The target is a PPC domain-containing protein from a Marinimicrobia bacterium, and the sequence used here may be only one domain of it.

Target sequence: MQYKSDGDTYIISVEQNESVMETLTEFSKEHAIKNGQLSGIGAISDIEIGAYDLGTQEYTRALLKDTWELVSFQGNILLKDNEPFVHAHVTISNHQFETRGGHLFDATVAIVGEFILRKISTDGKRELNPSIGLACMAFDL

The binder is a nanobody, numbered sequentially along its chain, as is the target.

Starting design: QVQLVESGGGLVQPGRSLRLSCAASGYTFSEYKQAWYRQAPGKQRELVASISAFDRTRYADSVKGRFTISRDNGKNTVYLQMNSLKPEDTAVYYCNVDYGEYWGQGTQVTVSS

Backbone model:
């Protein structure tokens, strides 16, 4: 991966054959990013997405091997167990312009991965919410 | 319920090998990414190796060429073969699955003369 920074904003290139989520998570650890916003576009393959079912507390999973346009990556970074945790949802489209999306587990950059990271100067956290079954934003208000 | 049980850690001399195993249950093993992380005292936990649902493997630069991640979907087990061990490889090694971010208890690896 390659990057430039301007204050609290990072322009990030996730390169061909790199993991989107592993790369962004390790980048956040290396730069001591506790909280932040992520957005991105590109083309990805080996895509692992899901949709959460509250009743079963499980994801319905889709595994997509082919290359899709990463039309939208929308994510945030909060602390989970005192480590930066990237939470992202995506919209993707294929060569027929059929659109899919969901919670992103991971994907591989097939062509390009172009991300903006905006650091937020807070120490917001995620904690398990047992009634939901997910690590949710938790505030000390 | 998801369970991850690591084994194969121990005390070894530099240059020797170890093989870590992680027995997994409670999820559809082949459909999720598995990873090995390690944490040395006073350091952040770092990614060592991962194997995706598509069997794509990735390695930290510090272990490339020495460590190999693999899995056996029939046994629901992920492995880490660690060759040419160095003192800087000393850490607690954790198995992880990208399903609700579950972790094993860890297994200690100590590389010392």
């Amino acid at each position: 991966m390659q990057y430039k920074s301007d204050g609290d904003t990072y322009i990030i290139s996730v390169e061909q054959n790199e993991s989107v989520m592993e790369t962004l998570t390790e980048f956040s650890k290396e730069h001591a990013i506790k909280n932040g916003q992520l957005s991105g576009i590109g083309a990805i393959s080996d895509i692992e997405i899901g949709a959460y079912d509250l009743g079963t507390q499980e994801y319905t999973r889709a595994l997509l091997k082919d290359t899709w346009e990463l039309v939208s990556f929308q994510g945030n970074i909060l602390l989970k167990d005192n480590e930066p945790f990237v939470h992202a949802h995506v919209t993707i489209s294929n060569h027929q312009f059929e659109t899919r999306g969901g919670h992103l587990f991971d994907a591989t950059v097939a062509i390009v991965g172009e991300f903006i990271l905006r650091k937020i100067s807070t120490d917001g956290k995620r904690e398990l919410n047992p009634s939901i079954g997910l690590a949710c934003m938790a505030f000390d208000l | 319920q998801v369970q991850l049980v690591e084994s194969g850690g121990g005390l070894v001399q530099p240059g020797r090998s170890l093989r870590l195993s992680c027995a997994a249950s409670g999820y559809t093993f082949s459909e999720y990414k598995q990873a090995w992380y390690r944490q040395a005292p006073g350091k952040q936990r770092e990614l060592v190796a991962s194997i995706s649902a598509f069997d794509r493997t990735r390695y930290a630069d510090s272990v490339k060429g020495r460590f190999t991640i693999s899995r056996d979907n029939g046994k629901n087990t992920v492995y880490l073969q660690m060759n040419s061990l160095k003192p800087e490889d000393t850490a607690v090694y954790y198995c992880n699955v990208d399903y609700g971010e579950y972790w094993g208890q860890g297994t200690q690896v100590t590389v010392s003369s």

The site spans a target helix running through Glu22 and Lys29, neighbouring strands that carry Glu48, Arg61, Leu63 and Phe85, and loops bearing Ser19, Asp46 and Thr108. It mixes charged side chains with nonpolar ones. All structures and binding changes described here are computed, not measured. Each design makes one substitution in the incumbent, the best design up to that point.

## Design 1: F54L

With F54L in place, the target is predicted to be engaged far worse than by the starting design. The binder's Phe54, in CDR2, lies against the target's Asp46, Leu63, Leu64 and Lys65. Leucine keeps the nonpolar character but gives up the broad, flat ring. No reliable binding arrangement emerges, so its contacts cannot be assessed.

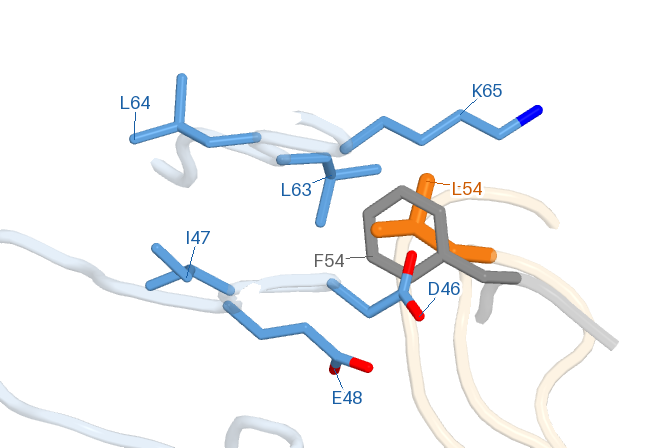
F54L beside the target's Asp46, Leu63, Leu64 and Lys65, with the old side chain gray, the new one orange and target residues blue. Each close-up shows one of several predicted models, with close polar atoms joined by dashes; only those that persist from model to model count as bonds in the text.

## Design 2: Y32D

The Y32D variant's predicted affinity for the target increases. In CDR1, Tyr32 rests against the target's Arg61, whereas Asp32 only grazes Arg61 and Glu48. The new contacts arise in the binder's CDR3: Asp98 forms a salt bridge with Arg61, and Tyr99 lies against Glu48 and hydrogen-bonds to it.

Removing the bulky ring may let CDR3 settle in. That apparently outweighs the loss of the binder's Glu31 backbone hydrogen bond to Arg61 and its Glu101 packing against Lys80 and Phe85. Y32D is carried forward.

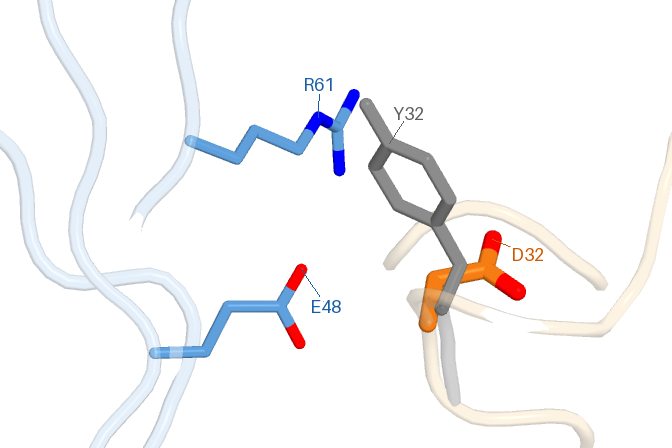
Y32D with the target's Glu48 and Arg61.

## Design 3: F54L alongside Asp32

The CDR2 substitution F54L, now made in the Y32D binder, weakens predicted binding. Leu54 still reaches the target's Asp46, Leu63 and Lys65 but no longer Leu64, and the binder's Arg56 loses its hydrogen bond to Thr108. The smaller side chain seems to cover this patch incompletely. Phe54 stays.

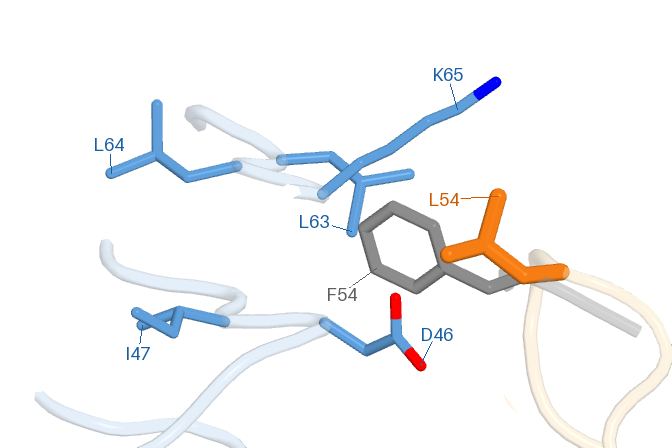
F54L with the target's Asp46, Ile47, Leu63, Leu64 and Lys65.

## Design 4: F54P

With F54P in place, the modelled binder engages the target far worse than the incumbent does, and it cannot be placed with confidence. Proline offers little of the surface that Phe54 lays against the target's Leu63 and Leu64. It also constrains the backbone, which may distort CDR2.

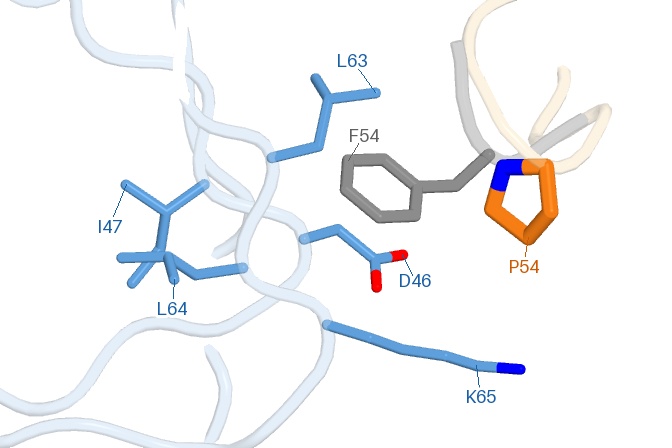
F54P, laid onto the earlier design's pose, near the target's Asp46, Leu63, Leu64 and Lys65.

## Design 5: K33R

The K33R variant's computed affinity rises. In CDR1, Lys33 already makes a salt bridge with Glu22 on the target helix. Arg33 keeps it and also packs against that glutamate, probably because its broad guanidinium group offers more contact surface. The gain comes even though the binder's Asp32 now sits near the like-charged Glu48 of the target. K33R joins Y32D in the incumbent.

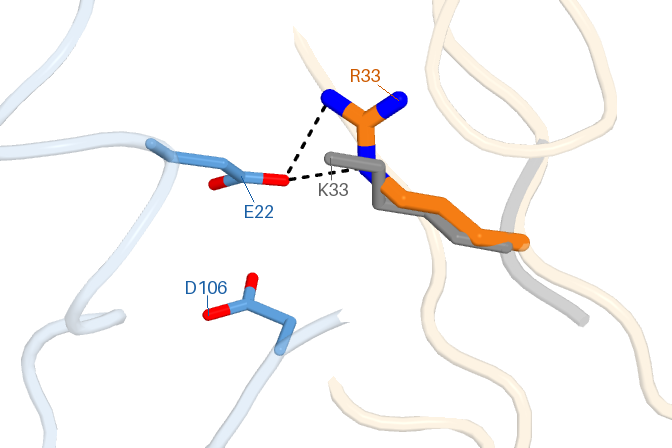
K33R with the target's Glu22 and Asp106.

## Design 6: R58T

In CDR2, R58T greatly weakens predicted binding. Arg58 stretches to the target's loops, hydrogen-bonding to the Asn17 backbone and to Thr108 while lying along Ser19. Thr58 makes none of these contacts and hydrogen-bonds to Glu22 instead. Threonine appears too short to tie those loops to the binder.

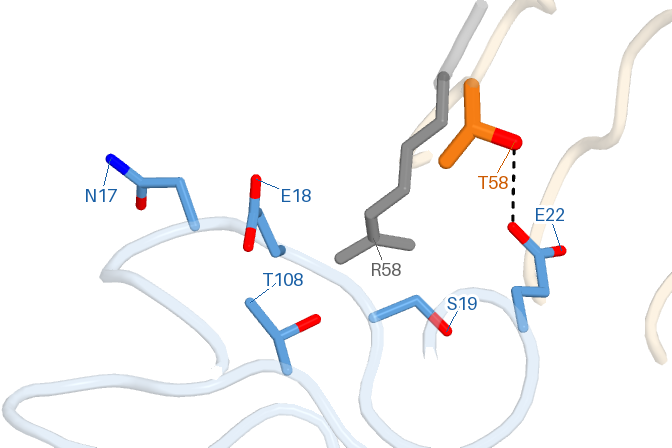
R58T with the target's Asn17, Ser19, Glu22 and Thr108.

## Design 7: A53P

With A53P in place, predicted engagement of the target falls far below the incumbent's. Ala53 in CDR2 touches the target's Leu63, and Pro53 keeps that contact while adding Glu48. Elsewhere, the binder's Arg58 gains packing against Glu22 and its Asp32 moves clear of Glu48, but Arg33 stops packing against Glu22 and Gln44 loses Lys29. The rigid proline may disturb how the binder sits on the helix, though this mixed exchange does not fully explain so large a drop.

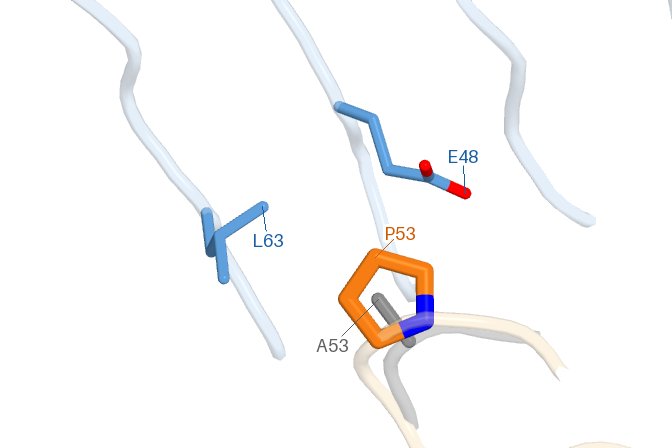
A53P with the target's Glu48 and Leu63.

## Design 8: F54Y

The F54Y variant's predicted affinity drops sharply, and no dependable complex is modelled. Tyrosine keeps the ring that Phe54 sets against the target's Leu63 and Leu64, adding only a hydroxyl. That group may be too bulky or too polar for the spot, which suggests that aromatic character alone is not enough.

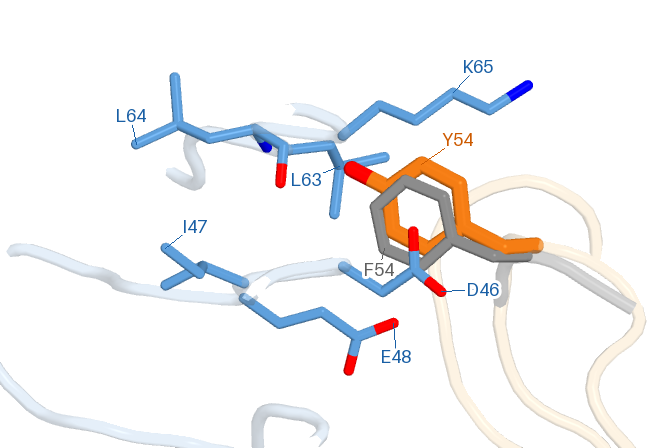
F54Y with the target's Asp46, Glu48, Leu63, Leu64 and Lys65.

## Design 9: R58S

The CDR2 substitution R58S is predicted to weaken binding greatly. Like threonine, Ser58 hydrogen-bonds to the target's Glu22 and gives up the arginine's contacts with Asn17, Ser19 and Thr108. Relief of the like-charge approach between the binder's Asp32 and the target's Glu48 does not compensate. Branched or not, a short hydroxyl side chain seems unable to replace arginine's reach and charge.

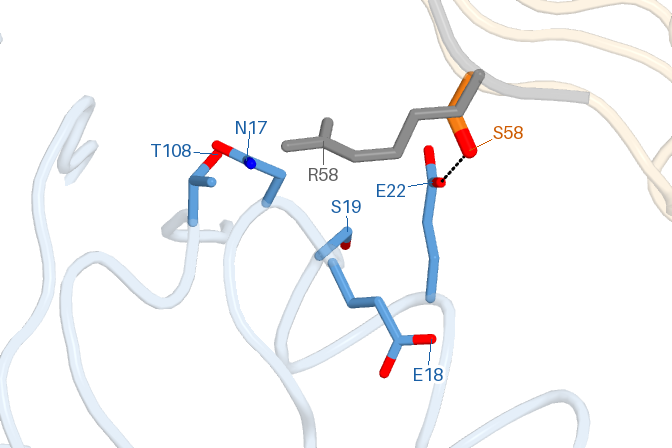
R58S with the target's Asn17, Ser19, Glu22 and Thr108.

## Design 10: F54H

With F54H in place, the target is expected to be held far less well than by the incumbent. Histidine is flat and aromatic, but smaller and more polar than phenylalanine, and likely a poor match for the target's Leu63 and Leu64. This remains an inference, as the variant's position on the target is uncertain.

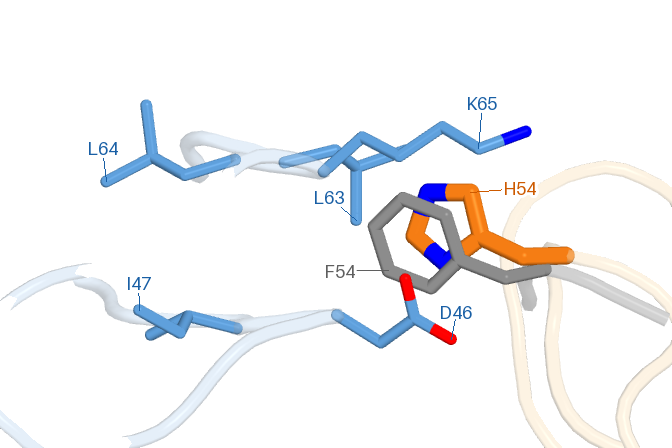
F54H, laid onto the earlier design's pose, near the target's Asp46, Leu63, Leu64 and Lys65.

## Design 11: G100Q

The G100Q variant's modelled affinity increases. Gly100 in CDR3 only skims the target's Lys80, while Gln100 supplies a side chain that rests on Phe85. The binder's Phe54 also extends its contact to Ile47, and its Asp32 is no longer close to Glu48, although Arg56 stops packing against Thr108. Covering the target's aromatic ring plausibly drives the gain, perhaps helped by these small adjustments. G100Q is kept along with Y32D and K33R.

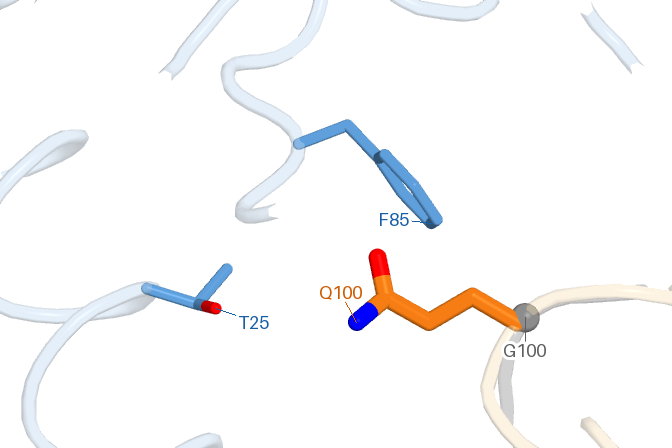
G100Q with the target's Thr25 and Phe85.

## Design 12: R33P

In CDR1, R33P severely weakens predicted binding and leaves no trustworthy model of the complex. Proline cannot reproduce Arg33's salt bridge or its reach to the target's Glu22, and it may bend the backbone as well. Since lysine works here and arginine works better, a long, positive side chain appears to be what suits this position.

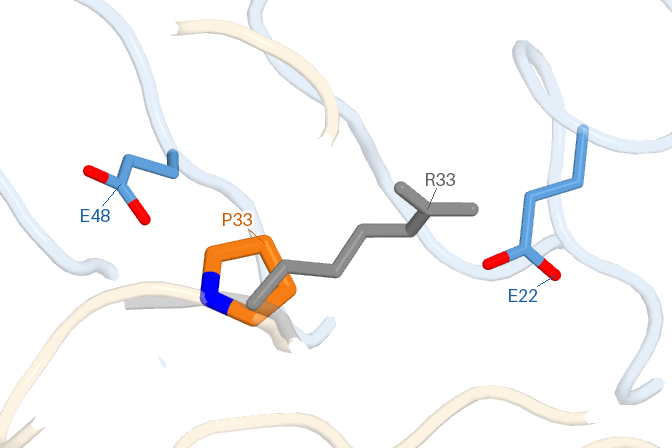
R33P, laid onto the earlier design's pose, near the target's Glu22 and Glu48.

## Design 13: E31I

With E31I in place, the target is predicted to be engaged about as well as by the incumbent. Glu31 in CDR1 leans on the target's Leu63. Ile31, although nonpolar, does not take over that contact and only brushes Glu48. The position seems to contribute little, and Glu31 is retained.

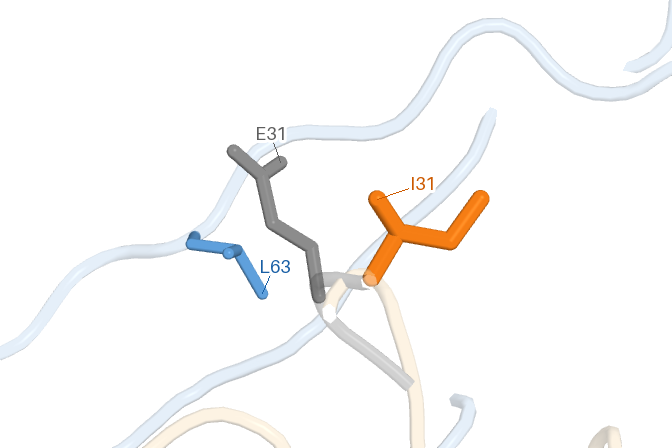
E31I with the target's Leu63.

## Design 14: Y99L

The Y99L variant's computed affinity falls steeply. Tyr99 in CDR3 hydrogen-bonds to the target's Glu48 and fits against Glu48, Phe105 and Asp106. Leu99 contacts Met21 instead, and the binder's Gln100 gains a hydrogen bond to the Pro84 backbone. This part of the target is both aromatic and acidic, so it probably rewards a ring and a hydroxyl together, and leucine has neither.

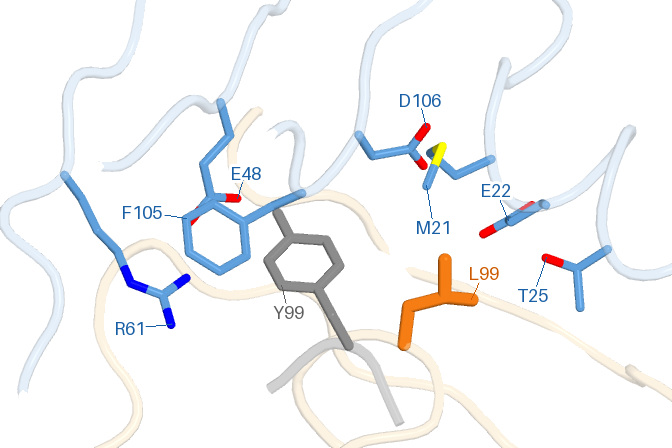
Y99L with the target's Met21, Glu48, Phe105 and Asp106.

## Design 15: D98V

The CDR3 substitution D98V greatly weakens modelled binding. Asp98 pairs with the target's Arg61, whereas Val98 finds no lasting contact and the binder shifts. In its new position, Glu31 makes a backbone hydrogen bond to Arg61, Arg33 forms a salt bridge with Glu48, and Phe54 touches Glu48. The binder's Glu31, Arg33 and Gln44 lose their packing against the target's Leu63, Glu22 and Lys29, respectively. The Asp98 salt bridge therefore seems to help set the binder's orientation.

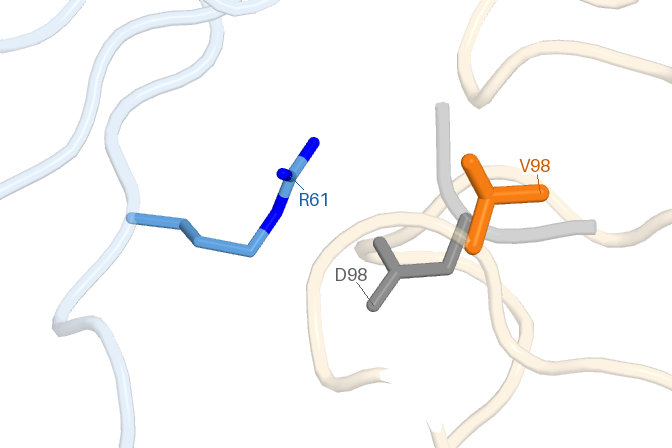
D98V with the target's Arg61.

## Design 16: F54D

With F54D in place, predicted engagement is far poorer than the incumbent's, and no clear binding mode emerges. Aspartate removes the ring that covers the target's Ile47, Leu63 and Leu64 and would put a negative charge near Asp46. Lost nonpolar contact and repulsion could both contribute, and the target's nearby Lys65 offers no apparent rescue.

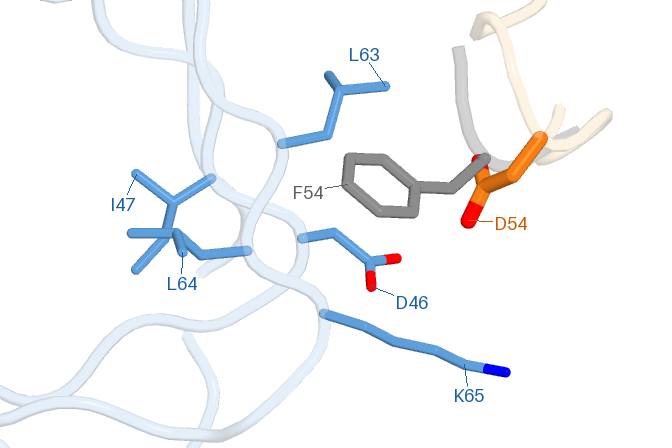
F54D, laid onto the earlier design's pose, near the target's Asp46, Ile47, Leu63, Leu64 and Lys65.

## Design 17: S50Q

The S50Q variant's predicted affinity decreases sharply. At this CDR2 position, serine and glutamine both hydrogen-bond to the target's Glu22. With glutamine, however, the binder's Arg33 no longer packs against Glu22, and its framework Leu47 loses both its packing and its backbone hydrogen bond with Glu26. The longer side chain probably holds the binder off the helix, so keeping the hydrogen bond is not enough.

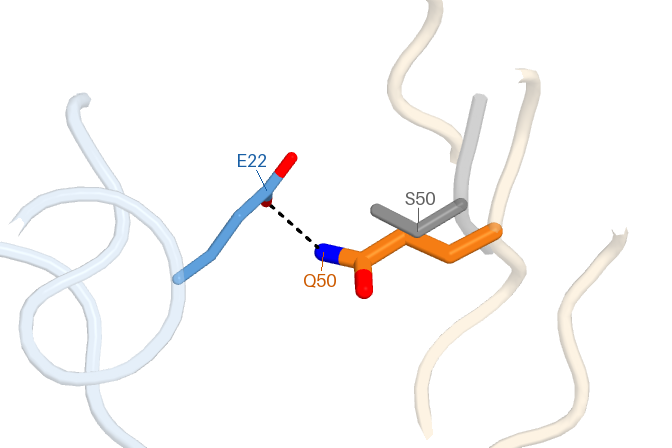
S50Q with the target's Glu22.

## What the predictions favor

The best design overall is Design 11, which combines Y32D, K33R and G100Q. Its interface is modelled with confidence, and it is predicted to bind far better than the starting design.

Final design: QVQLVESGGGLVQPGRSLRLSCAASGYTFSEDRQAWYRQAPGKQRELVASISAFDRTRYADSVKGRFTISRDNGKNTVYLQMNSLKPEDTAVYYCNVDYQEYWGQGTQVTVSS

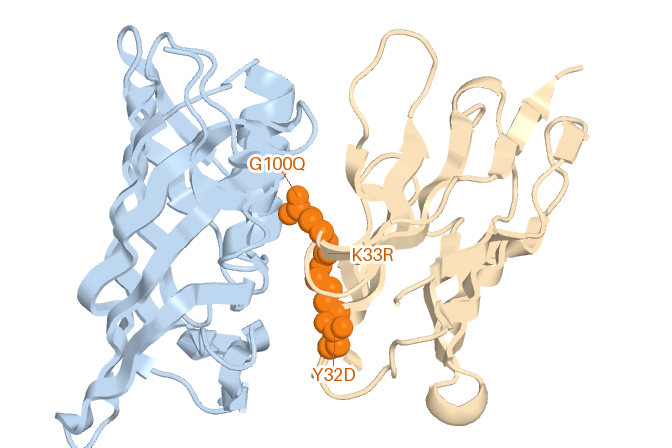
The whole final complex, with the target pale blue, the binder pale orange and the side chains that differ from the start as orange spheres.

On the target helix, the predictions favor a long, positive side chain at binder position 33, with arginine ahead of lysine, and a small hydrogen-bonding residue at 50, both meeting Glu22. The binder's framework Gln44, Arg45 and Leu47 add contacts with the target's Glu26, Lys29 and Glu83. The salt bridges from binder Arg56 to target Asp46 and from binder Glu101 to target Lys80 also persist, but none of these supporting positions is tested by substitution.

In CDR2, the predictions favor phenylalanine at 54 over the target's Ile47, Leu63 and Leu64, and arginine at 58 to reach Asn17, Ser19 and Thr108. In CDR3, they favor an acid at 98 for the target's Arg61, tyrosine at 99 for Glu48 and Phe105, and a side chain such as glutamine at 100 to cover Phe85. Aspartate suits position 32 better than tyrosine does, apparently by making room, while position 31 tolerates isoleucine.

The substitutions to avoid, on these predictions, are proline at 33, 53 or 54, a smaller or more polar replacement for Phe54, a short side chain at 58, added length at 50, and an aliphatic residue in place of Asp98 or Tyr99.